A binder for this site on bacterial D-aminoacyl-tRNA deacylase faced a mixed surface: a helix and neighbouring strands and loops, where charged and polar side chains lay among aromatic and aliphatic ones. Covering nonpolar surface is generally favourable, but stripping water from polar groups costs energy unless they find new partners.

The target sequence was: MKVVIQRVSRASCKVDNEIINAINKGYLLLVGFTEGDNIDNVKQMAQKIANLRIFEDENNKLNLNIMDAQGDILSISQFTLYGDTRKGNRPSFTKALDPAIAERLYYEFNQILNDTYHITTKAGVFGAHMEIELVNDGPVTIILEY

The starting design, a 70-residue minibinder, was: GSSSLSSGEQREKDAEFERLKERARRLLAEKGRMSPARFRAAAEQIAFRVAAFFGDPETGRRLFEYLLRR

This is the structural model for those sequences.
């Protein structure tokens, strides 16, 4: 699975011209799954994200994790992270996980962040056309793949 | 034998579960007055709280699917 993490001062998800979820300080996550992904690498990814230290402390050093900073997560499913453009300008998505399986893993990923790590985790709508607005605060962007 | 929960703690857990059930009932009653996207978002948050309450992700997921089908 692959996650693009953007540190934000605010973010929102709009579907059909309605904001359905929003956060202030925290992470905007773009979350993609590939063949072979399962609950084990979901747990591994959630643990890494919860413990990642990319918030500044009182000395302006990146020593705080999202829980220390009291940040929230807006988690957005994004299968296009596995887009393959090596054979042309039109992306191929043959490496993206089956949508039904990916949707279940996405739910479990968000649930682990919310319930095991106690980080308020809000989601977009899997498979919907979504408009995502965010202010990347830094900017700080980390890409993880497990 | 001894229990991991006192009688006061058990009553508090029972009251919390009743509040979660009431939240789910209210959400279902409002389903026709909100967009599908907002309903799904609210249903997911209730499901997360239920999973935490029972210490069981599957119970939460089953509730989520139930709410979406209703």
């Amino acid at each position: 699975m692959k996650v693009v993490i953007q540190r934000v001062s605010r973010a929102s998800c709009k579907v059909d011209n309605e904001i359905i979820n929003a956060i202030n300080k925290g992470y905007l996550l773009l979350v993609g799954f590939t063949e072979g992904d399962n609950i084990d690498n979901v747990k591994q990814m959630a643990q890494k994200i919860a413990n990642l230290r990319i918030f500044e402390d009182e000395n302006n050093k990146l020593n705080l994790n999202i829980m220390d900073a009291q940040g929230d997560i807006l988690s957005i499913s994004q299968f296009t992270l596995y887009g393959d453009t090596r054979k042309g300008n039109r992306p191929s998505f043959t490496k993206a996980l089956d949508p039904a399986i990916a949707e279940r893993l996405y739910y479990e990923f968000n649930q682990i962040l919310n319930d095991t790590y106690h980080i308020t985790t809000k989601a977009g709508v899997f498979g919907a056309h979504m408009e995502i607005e965010l202010v990347n605060d830094g900017p700080v962007t980390i890409i993880l793949e497990y | 034998g001894s229990s991991s929960l006192s009688s006061g703690e058990q009553r508090e857990k029972d009251a919390e579960f009743e509040r979660l059930k009431e939240r789910a009932r209210r959400l279902l009653a409002e389903k026709g007055r909100m967009s599908p996207a907002r309903f799904r978002a609210a249903a997911e948050q209730i499901a997360f709280r239920v999973a935490a309450f029972f210490g069981d992700p599957e119970t939460g997921r089953r509730l989520f699917e139930y709410l979406l089908r209703r």

Every structure and effect described here was computed rather than measured, with outcomes based on a model's assessment of the predicted interface. The binder approached the target with its second and third helices. In each trial, a script made mutations in the best design so far, called the reference.

## Trial 1: R40K, F48I, E58D, R61W

Binder Arg40 formed a salt bridge with target Glu103 and touched Val125, while binder Phe48 lay against target Tyr107, Asn110, Gln111 and Asn114. In the binder's third helix, Glu58 had no steady partner, and Arg61 touched target Tyr107 close to the similarly charged Arg104.

Predicted binding improved, and this variant became the reference. Lys40 and Ile48 kept the earlier contacts, with Lys40 adding a hydrogen bond to the backbone of target Phe126. Asp58 paired with target Arg104, and Trp61 covered target Glu103, Arg104 and Tyr107, with a backbone hydrogen bond to the tyrosine. Nearby, binder Ala47 gained contact with that tyrosine as Glu44 and Phe64 lost it. Replacing repulsion with attraction around Arg104 plausibly helped, although no mutation was isolated.

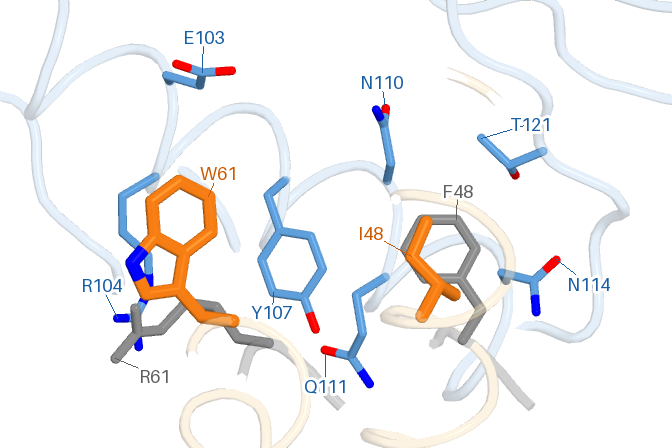
F48I and R61W are shown with old side chains in gray, new ones in orange and target residues, including Arg104, Tyr107 and Asn110, in blue. In every panel, a dashed line is a polar contact in that particular model; the text follows the consensus of the predictions, so the two can differ.

## Trial 2: D58Y, W61K, F64N

Binder Asp58 paired with target Arg104, Trp61 covered target Glu103, Arg104 and Tyr107, and Phe64 grazed target Glu103.

Assessed against the target, the variant showed a large loss in predicted affinity and was discarded. It could not be placed reliably, so its contacts were unknown. Lys61 may have restored repulsion with Arg104 just as the compensating acid disappeared.

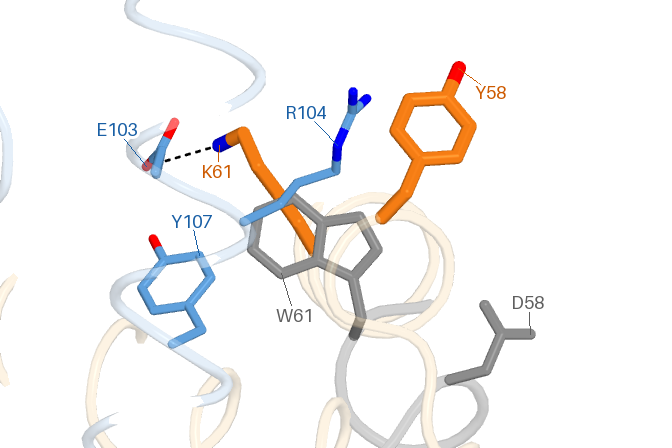
W61K and D58Y are shown with target Glu103, Arg104 and Tyr107.

## Trial 3: A37S, R38A, G60S

Binder Ala37 rested on target Val15 and Ile20. Its neighbour Arg38 formed a salt bridge with target Glu18 and a hydrogen bond to the Ile19 backbone, while binder Gly60 skimmed target Tyr107.

According to the prediction, this variant bound far worse than the reference, which was kept. No dependable arrangement emerged. Losing arginine's hold on the target strand was a likely contributor, though either serine could also have mattered.

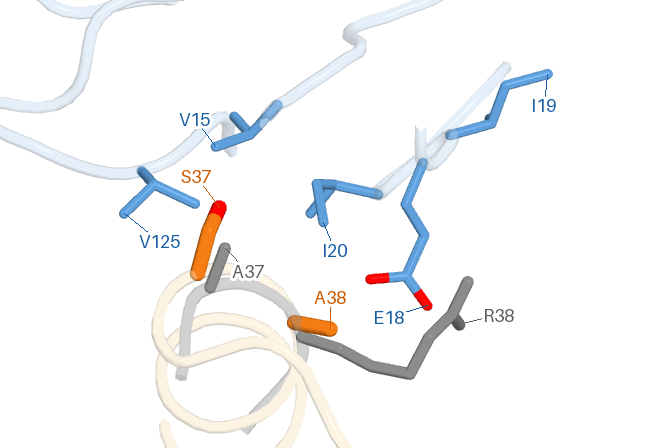
R38A and A37S are overlaid on the reference pose beside target Val15, Glu18, Ile19 and Ile20.

## Trial 4: A52R

Ala52, in the binder's second helix, sat against target Asp115.

Modelled binding weakened sharply, and alanine stayed. Arginine beside aspartate might suggest a salt bridge, but the prediction gave no trustworthy geometry in which to look for one. The long side chain may simply not have fitted where a methyl group had.

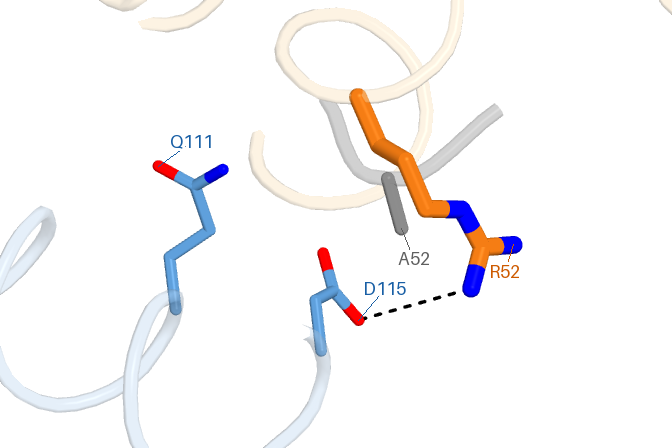
A52R is shown with target Gln111 and Asp115.

## Trial 5: A47W, I48R, P57L

Binder Ala47 met target Tyr107 through packing and a backbone hydrogen bond, and Ile48 lay along the target helix from Tyr107 to Asn114. Binder Pro57 lightly brushed target Arg104, Tyr107, Glu108 and Gln111.

The variant suffered a large loss in computed affinity and was dropped. Its position on the target was uncertain. Tryptophan may have crowded Tyr107, or arginine may have carried a charge into a partly buried spot.

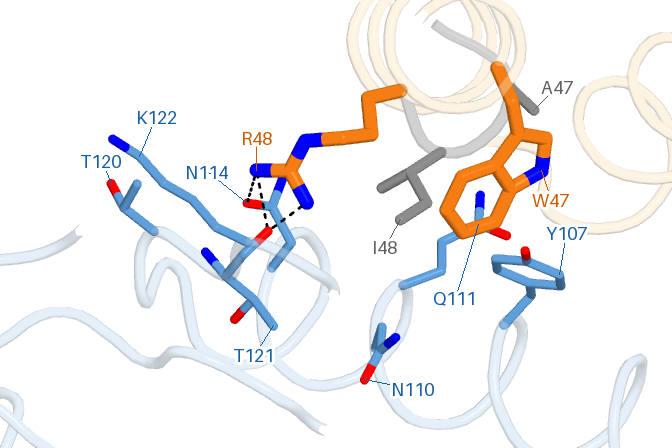
I48R and A47W are shown with target residues including Tyr107, Asn110, Gln111 and Asn114.

## Trial 6: A37E, R38Y, K40R, W61R

Binder Ala37 and Arg38 contacted the target strands around Val15 and Glu18. Lys40 reached target Glu103, Val125 and Phe126, and Trp61 spanned target Glu103, Arg104 and Tyr107.

The prediction had this variant binding much worse than the reference, which stood. With no reliable complex to inspect, several causes remained plausible: an acid facing nonpolar side chains, a missing salt bridge to Glu18, and renewed positive charge near Arg104.

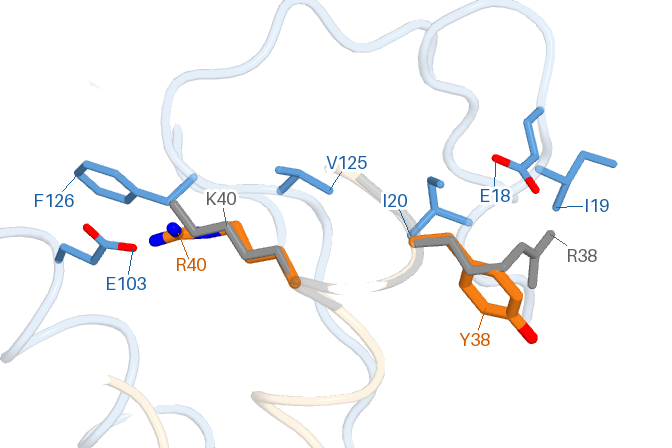
R38Y and K40R are overlaid on the reference pose near target Glu18, Glu103, Val125 and Phe126.

## Trial 7: S35R, A47L, W61R

Ser35, in a binder loop, hydrogen-bonded to target Glu18. Binder Ala47 and Trp61 both touched target Tyr107, with the tryptophan also covering Glu103 and Arg104.

Predicted binding was greatly weakened, so the reference was retained. The binder found no convincing placement. Arg35 could in principle have paired with Glu18, but any benefit was perhaps outweighed by losing the tryptophan or enlarging residue 47.

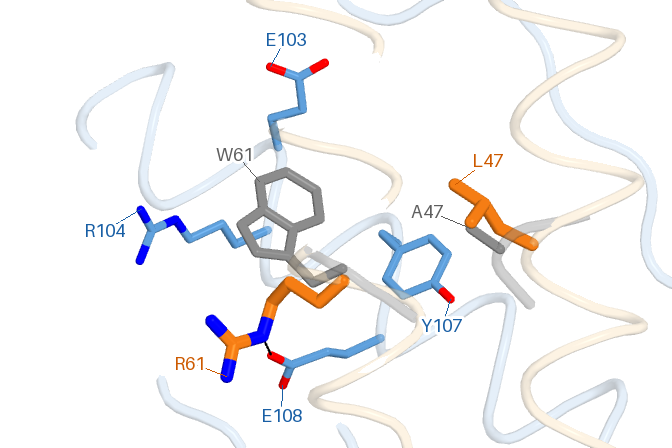
W61R and A47L are shown with target Glu103, Arg104, Tyr107 and Glu108.

## Trial 8: A37I, R38M, P57Y

Binder Ala37 touched target Val15 and Ile20, Arg38 held target Glu18 and the Ile19 backbone, and Pro57 made only glancing contact with the target helix.

Against the target, the variant showed a steep fall in expected affinity and was set aside. Its binding geometry was unresolved. Methionine offers a long side chain without arginine's charge or hydrogen bond donors, which may have mattered, as may the added bulk at positions 37 and 57.

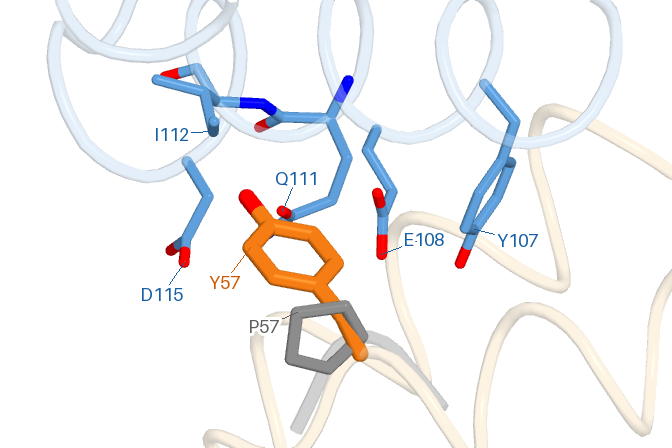
P57Y is overlaid on the reference pose beside target Tyr107, Glu108, Gln111, Ile112 and Asp115.

## Trial 9: A37L, R38K, E44S, A47V

Binder Ala37 and Arg38 lay against the target strands, Glu44 hydrogen-bonded to target Asn110, and Ala47 adjoined target Tyr107.

This variant was predicted to bind far worse than the reference and was not kept. No contacts could be read with confidence. Preserving the positive charge at position 38 was insufficient in this combination, perhaps because lysine could not reproduce arginine's hydrogen bonding or because the larger replacements for alanine caused crowding.

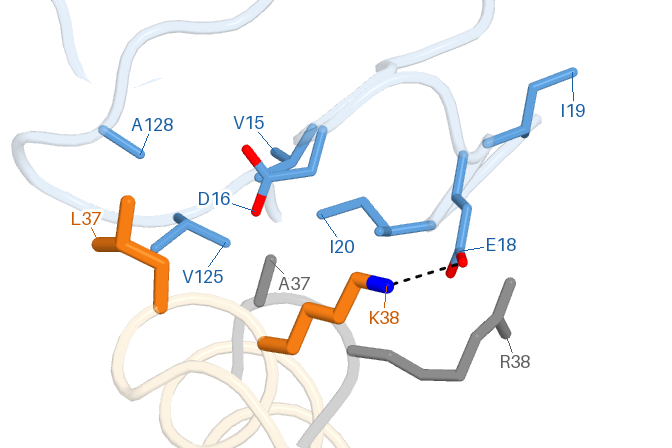
A37L and R38K are shown with target residues including Val15, Glu18, Ile20 and Val125.

## Trial 10: E44F

Glu44, midway along the binder's second helix, made a hydrogen bond to target Asn110.

Modelled binding improved greatly, and the variant became the reference. Phe44 packed against target Tyr106, Tyr107, Asn110 and Ala123, while binder Ala47 lost its contacts with Tyr107. Because the mutation came alone, the gain could be assigned to it. This largely nonpolar patch probably suited an aromatic ring much better than a carboxylate, enough to repay the lost hydrogen bonds.

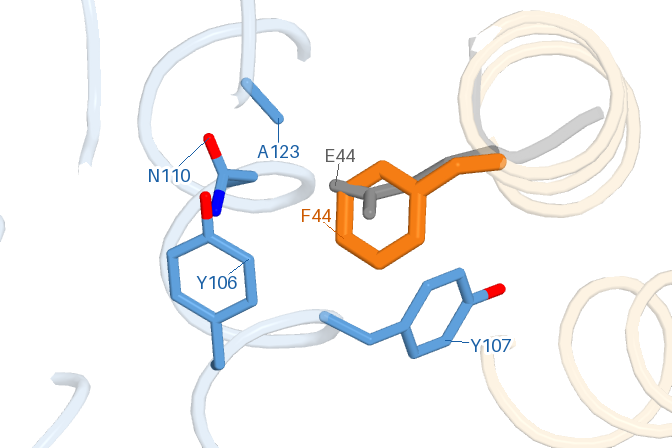
E44F is shown with target Tyr106, Tyr107, Asn110 and Ala123.

## Trial 11: Q45E, F53V, F64Y

Binder Gln45 hydrogen-bonded to the backbone of target Thr121, Phe53 had no consistent target contact, and Phe64 only just reached target Glu103.

The variant gained predicted affinity, and all three mutations entered the reference. Neither Glu45 nor Val53 engaged the target steadily, but Tyr64 rested on Glu103 and hydrogen-bonded to it. The added hydroxyl was the most visible explanation, although contributions from the other mutations could not be excluded.

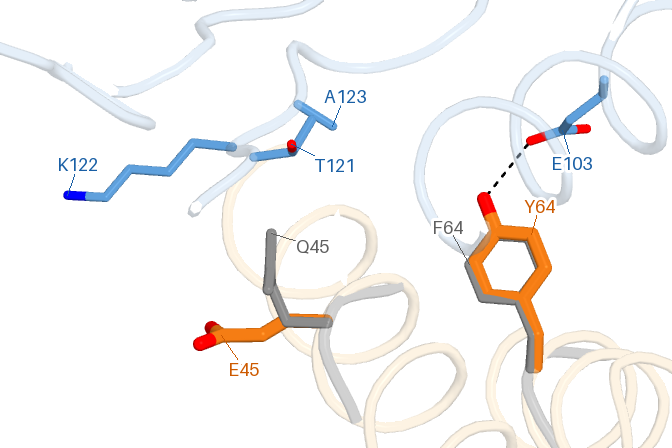
F64Y and Q45E are shown with target Glu103, Thr121, Lys122 and Ala123.

## Trial 12: A37S, R38Q, A47S

Binder Ala37 now touched target Val15, and Arg38 paired with target Glu18, leaned on Ile20 and hydrogen-bonded to the Ile19 and Ile20 backbones. Binder Ala47 grazed target Tyr107.

According to the prediction, the variant bound worse than the reference, which was kept. Ser37 touched target Val15 and Val125, and Ser47 remained peripheral. Gln38 hydrogen-bonded to Glu18 but lacked the salt bridge and backbone contacts, and binder Ser35 lost its own bond to Glu18. This thinner polar network probably explained the decline.

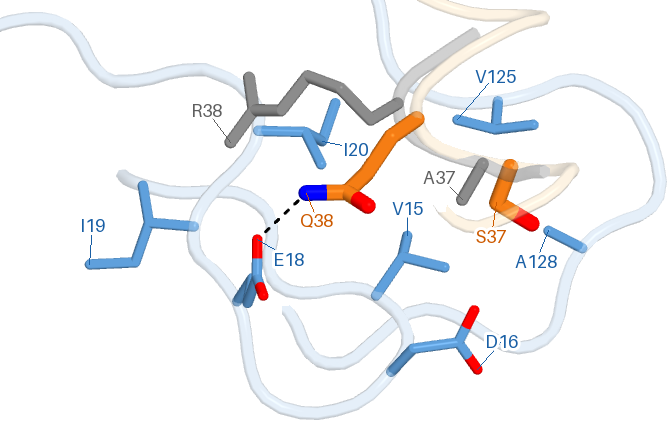
R38Q and A37S are shown with target residues including Val15, Glu18, Ile20 and Val125.

## Trial 13: D58Y

Binder Asp58 formed a salt bridge with target Arg104.

Computed binding weakened, and aspartate was retained. Tyr58 found no lasting target contact. An aromatic ring can stack against arginine, but here it apparently offered no substitute for the charge pair.

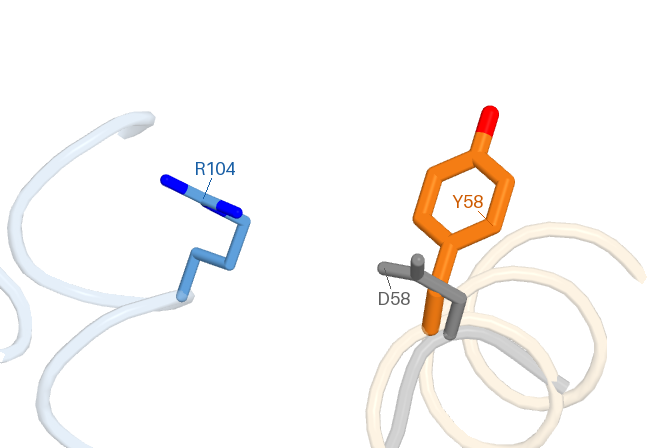
D58Y is shown with target Arg104.

## Trial 14: I48S, D58L, Y64F

Binder Ile48 lay against target Tyr107, Asn110, Gln111 and Asn114, Asp58 paired with target Arg104, and Tyr64 hydrogen-bonded to target Glu103.

The variant showed a large loss in modelled affinity and was discarded. No well-defined complex emerged. Each mutation removed something the interface had used (nonpolar bulk, a charge or a hydroxyl), so the costs may have accumulated.

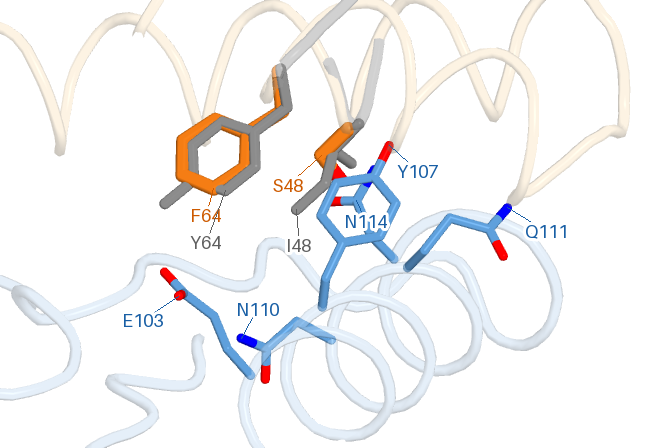
I48S and Y64F are shown with target Glu103, Tyr107, Asn110, Gln111 and Asn114.

## Trial 15: Y64E

Binder Tyr64 rested on target Glu103 and shared a hydrogen bond with it.

The prediction had the variant binding far worse than the reference, so tyrosine stayed. Glu64 placed its negative charge close to that of Glu103. Repulsion probably compounded the loss of the ring and its hydrogen bond.

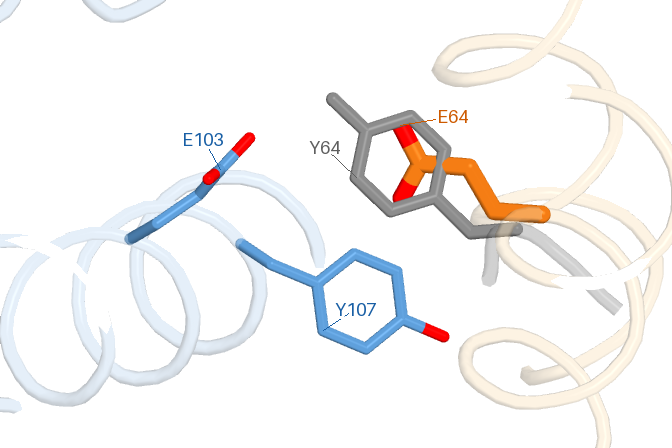
Y64E is shown with target Glu103 and Tyr107.

## Trial 16: I48F, G60A, W61R

Binder Ile48 and Trp61 both packed against the target helix around Tyr107, which binder Gly60 touched only faintly.

Predicted binding weakened severely, and the reference stood. The variant's placement was too uncertain to interpret. Returning to the starting residues at positions 48 and 61 may have disrupted packing around Tyr107, and the new methyl group at position 60 may have added crowding.

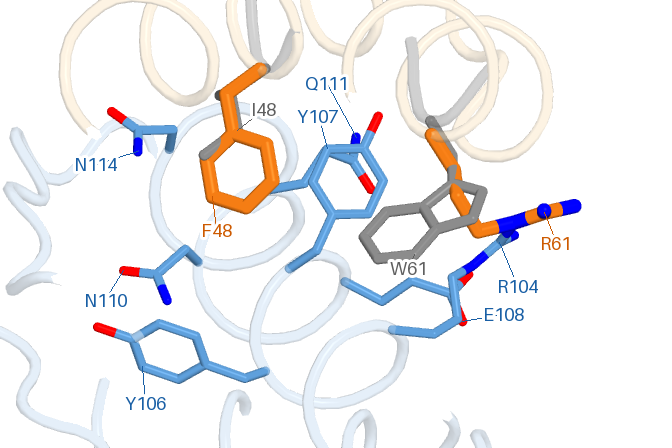
I48F and W61R are overlaid on the reference pose near target Arg104, Tyr106, Tyr107 and Asn110.

## Trial 17: K40R, I48F, W61R

Binder Lys40 contacted target Glu103, Val125 and the Phe126 backbone. Binder Ile48 and Trp61 both touched target Tyr107, with the tryptophan also covering Glu103 and Arg104.

Assessed against the target, the variant showed a large loss in predicted affinity and was dropped. It lacked a reliable pose despite retaining Phe44, Asp58 and Tyr64. All three mutations restored starting residues, suggesting that at least one of Lys40, Ile48 and Trp61 remained important, without revealing which.

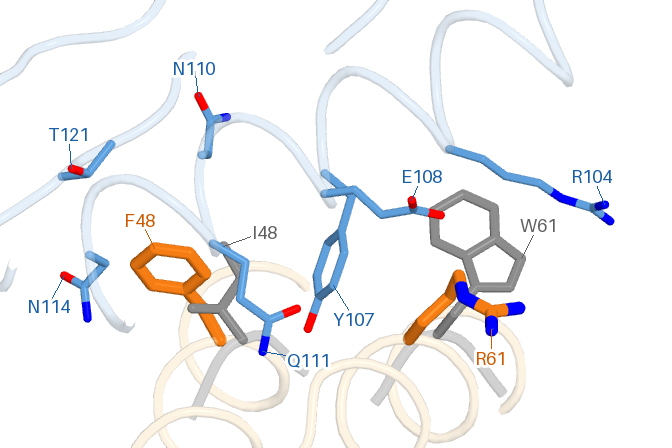
I48F and W61R are shown with target residues including Arg104, Tyr107, Gln111 and Asn114.

## What the predictions favoured

The best design came from trial 11 and carried R40K, E44F, Q45E, F48I, F53V, E58D, R61W and F64Y. It had a confidently modelled interface and was predicted to bind far better than the start.

Its sequence was: GSSSLSSGEQREKDAEFERLKERARRLLAEKGRMSPARFKAAAFEIAIRVAAVFGDPDTGWRLYEYLLRR

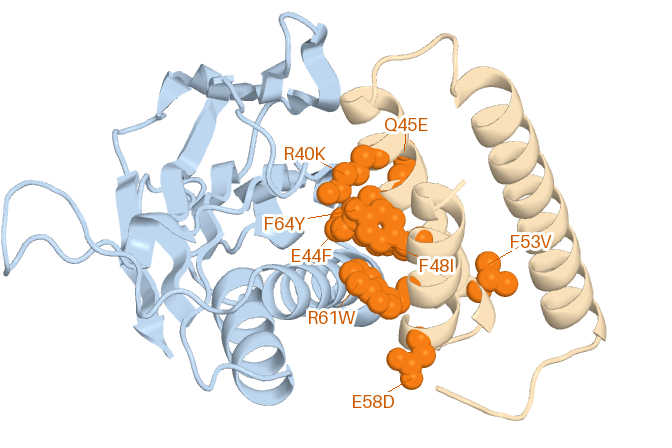
The final complex is shown with the target in pale blue, the binder in pale orange and side chains that differ from the start as orange spheres.

The predictions favoured nonpolar packing around target Tyr107, supplied by an aromatic ring at binder position 44, isoleucine at 48 and tryptophan at 61. Evidence was most direct for Phe44, since the other two changed only in combinations.

Around this core, they favoured complementary polar groups: Asp58 for target Arg104, Lys40 and Tyr64 for target Glu103, and Ser35 and Arg38 for target Glu18, with the arginine also reaching the strand backbone. Small residues at binder positions 37, 47, 57 and 60 appeared the safer choice, although none was tested alone.

The clearest things to avoid in the binder were glutamate at 44 or 64, arginine at 52, and giving up the salt bridge at 58. Positive charge at 61, beside target Arg104, was also suspect, since every variant that restored it was predicted to bind far worse.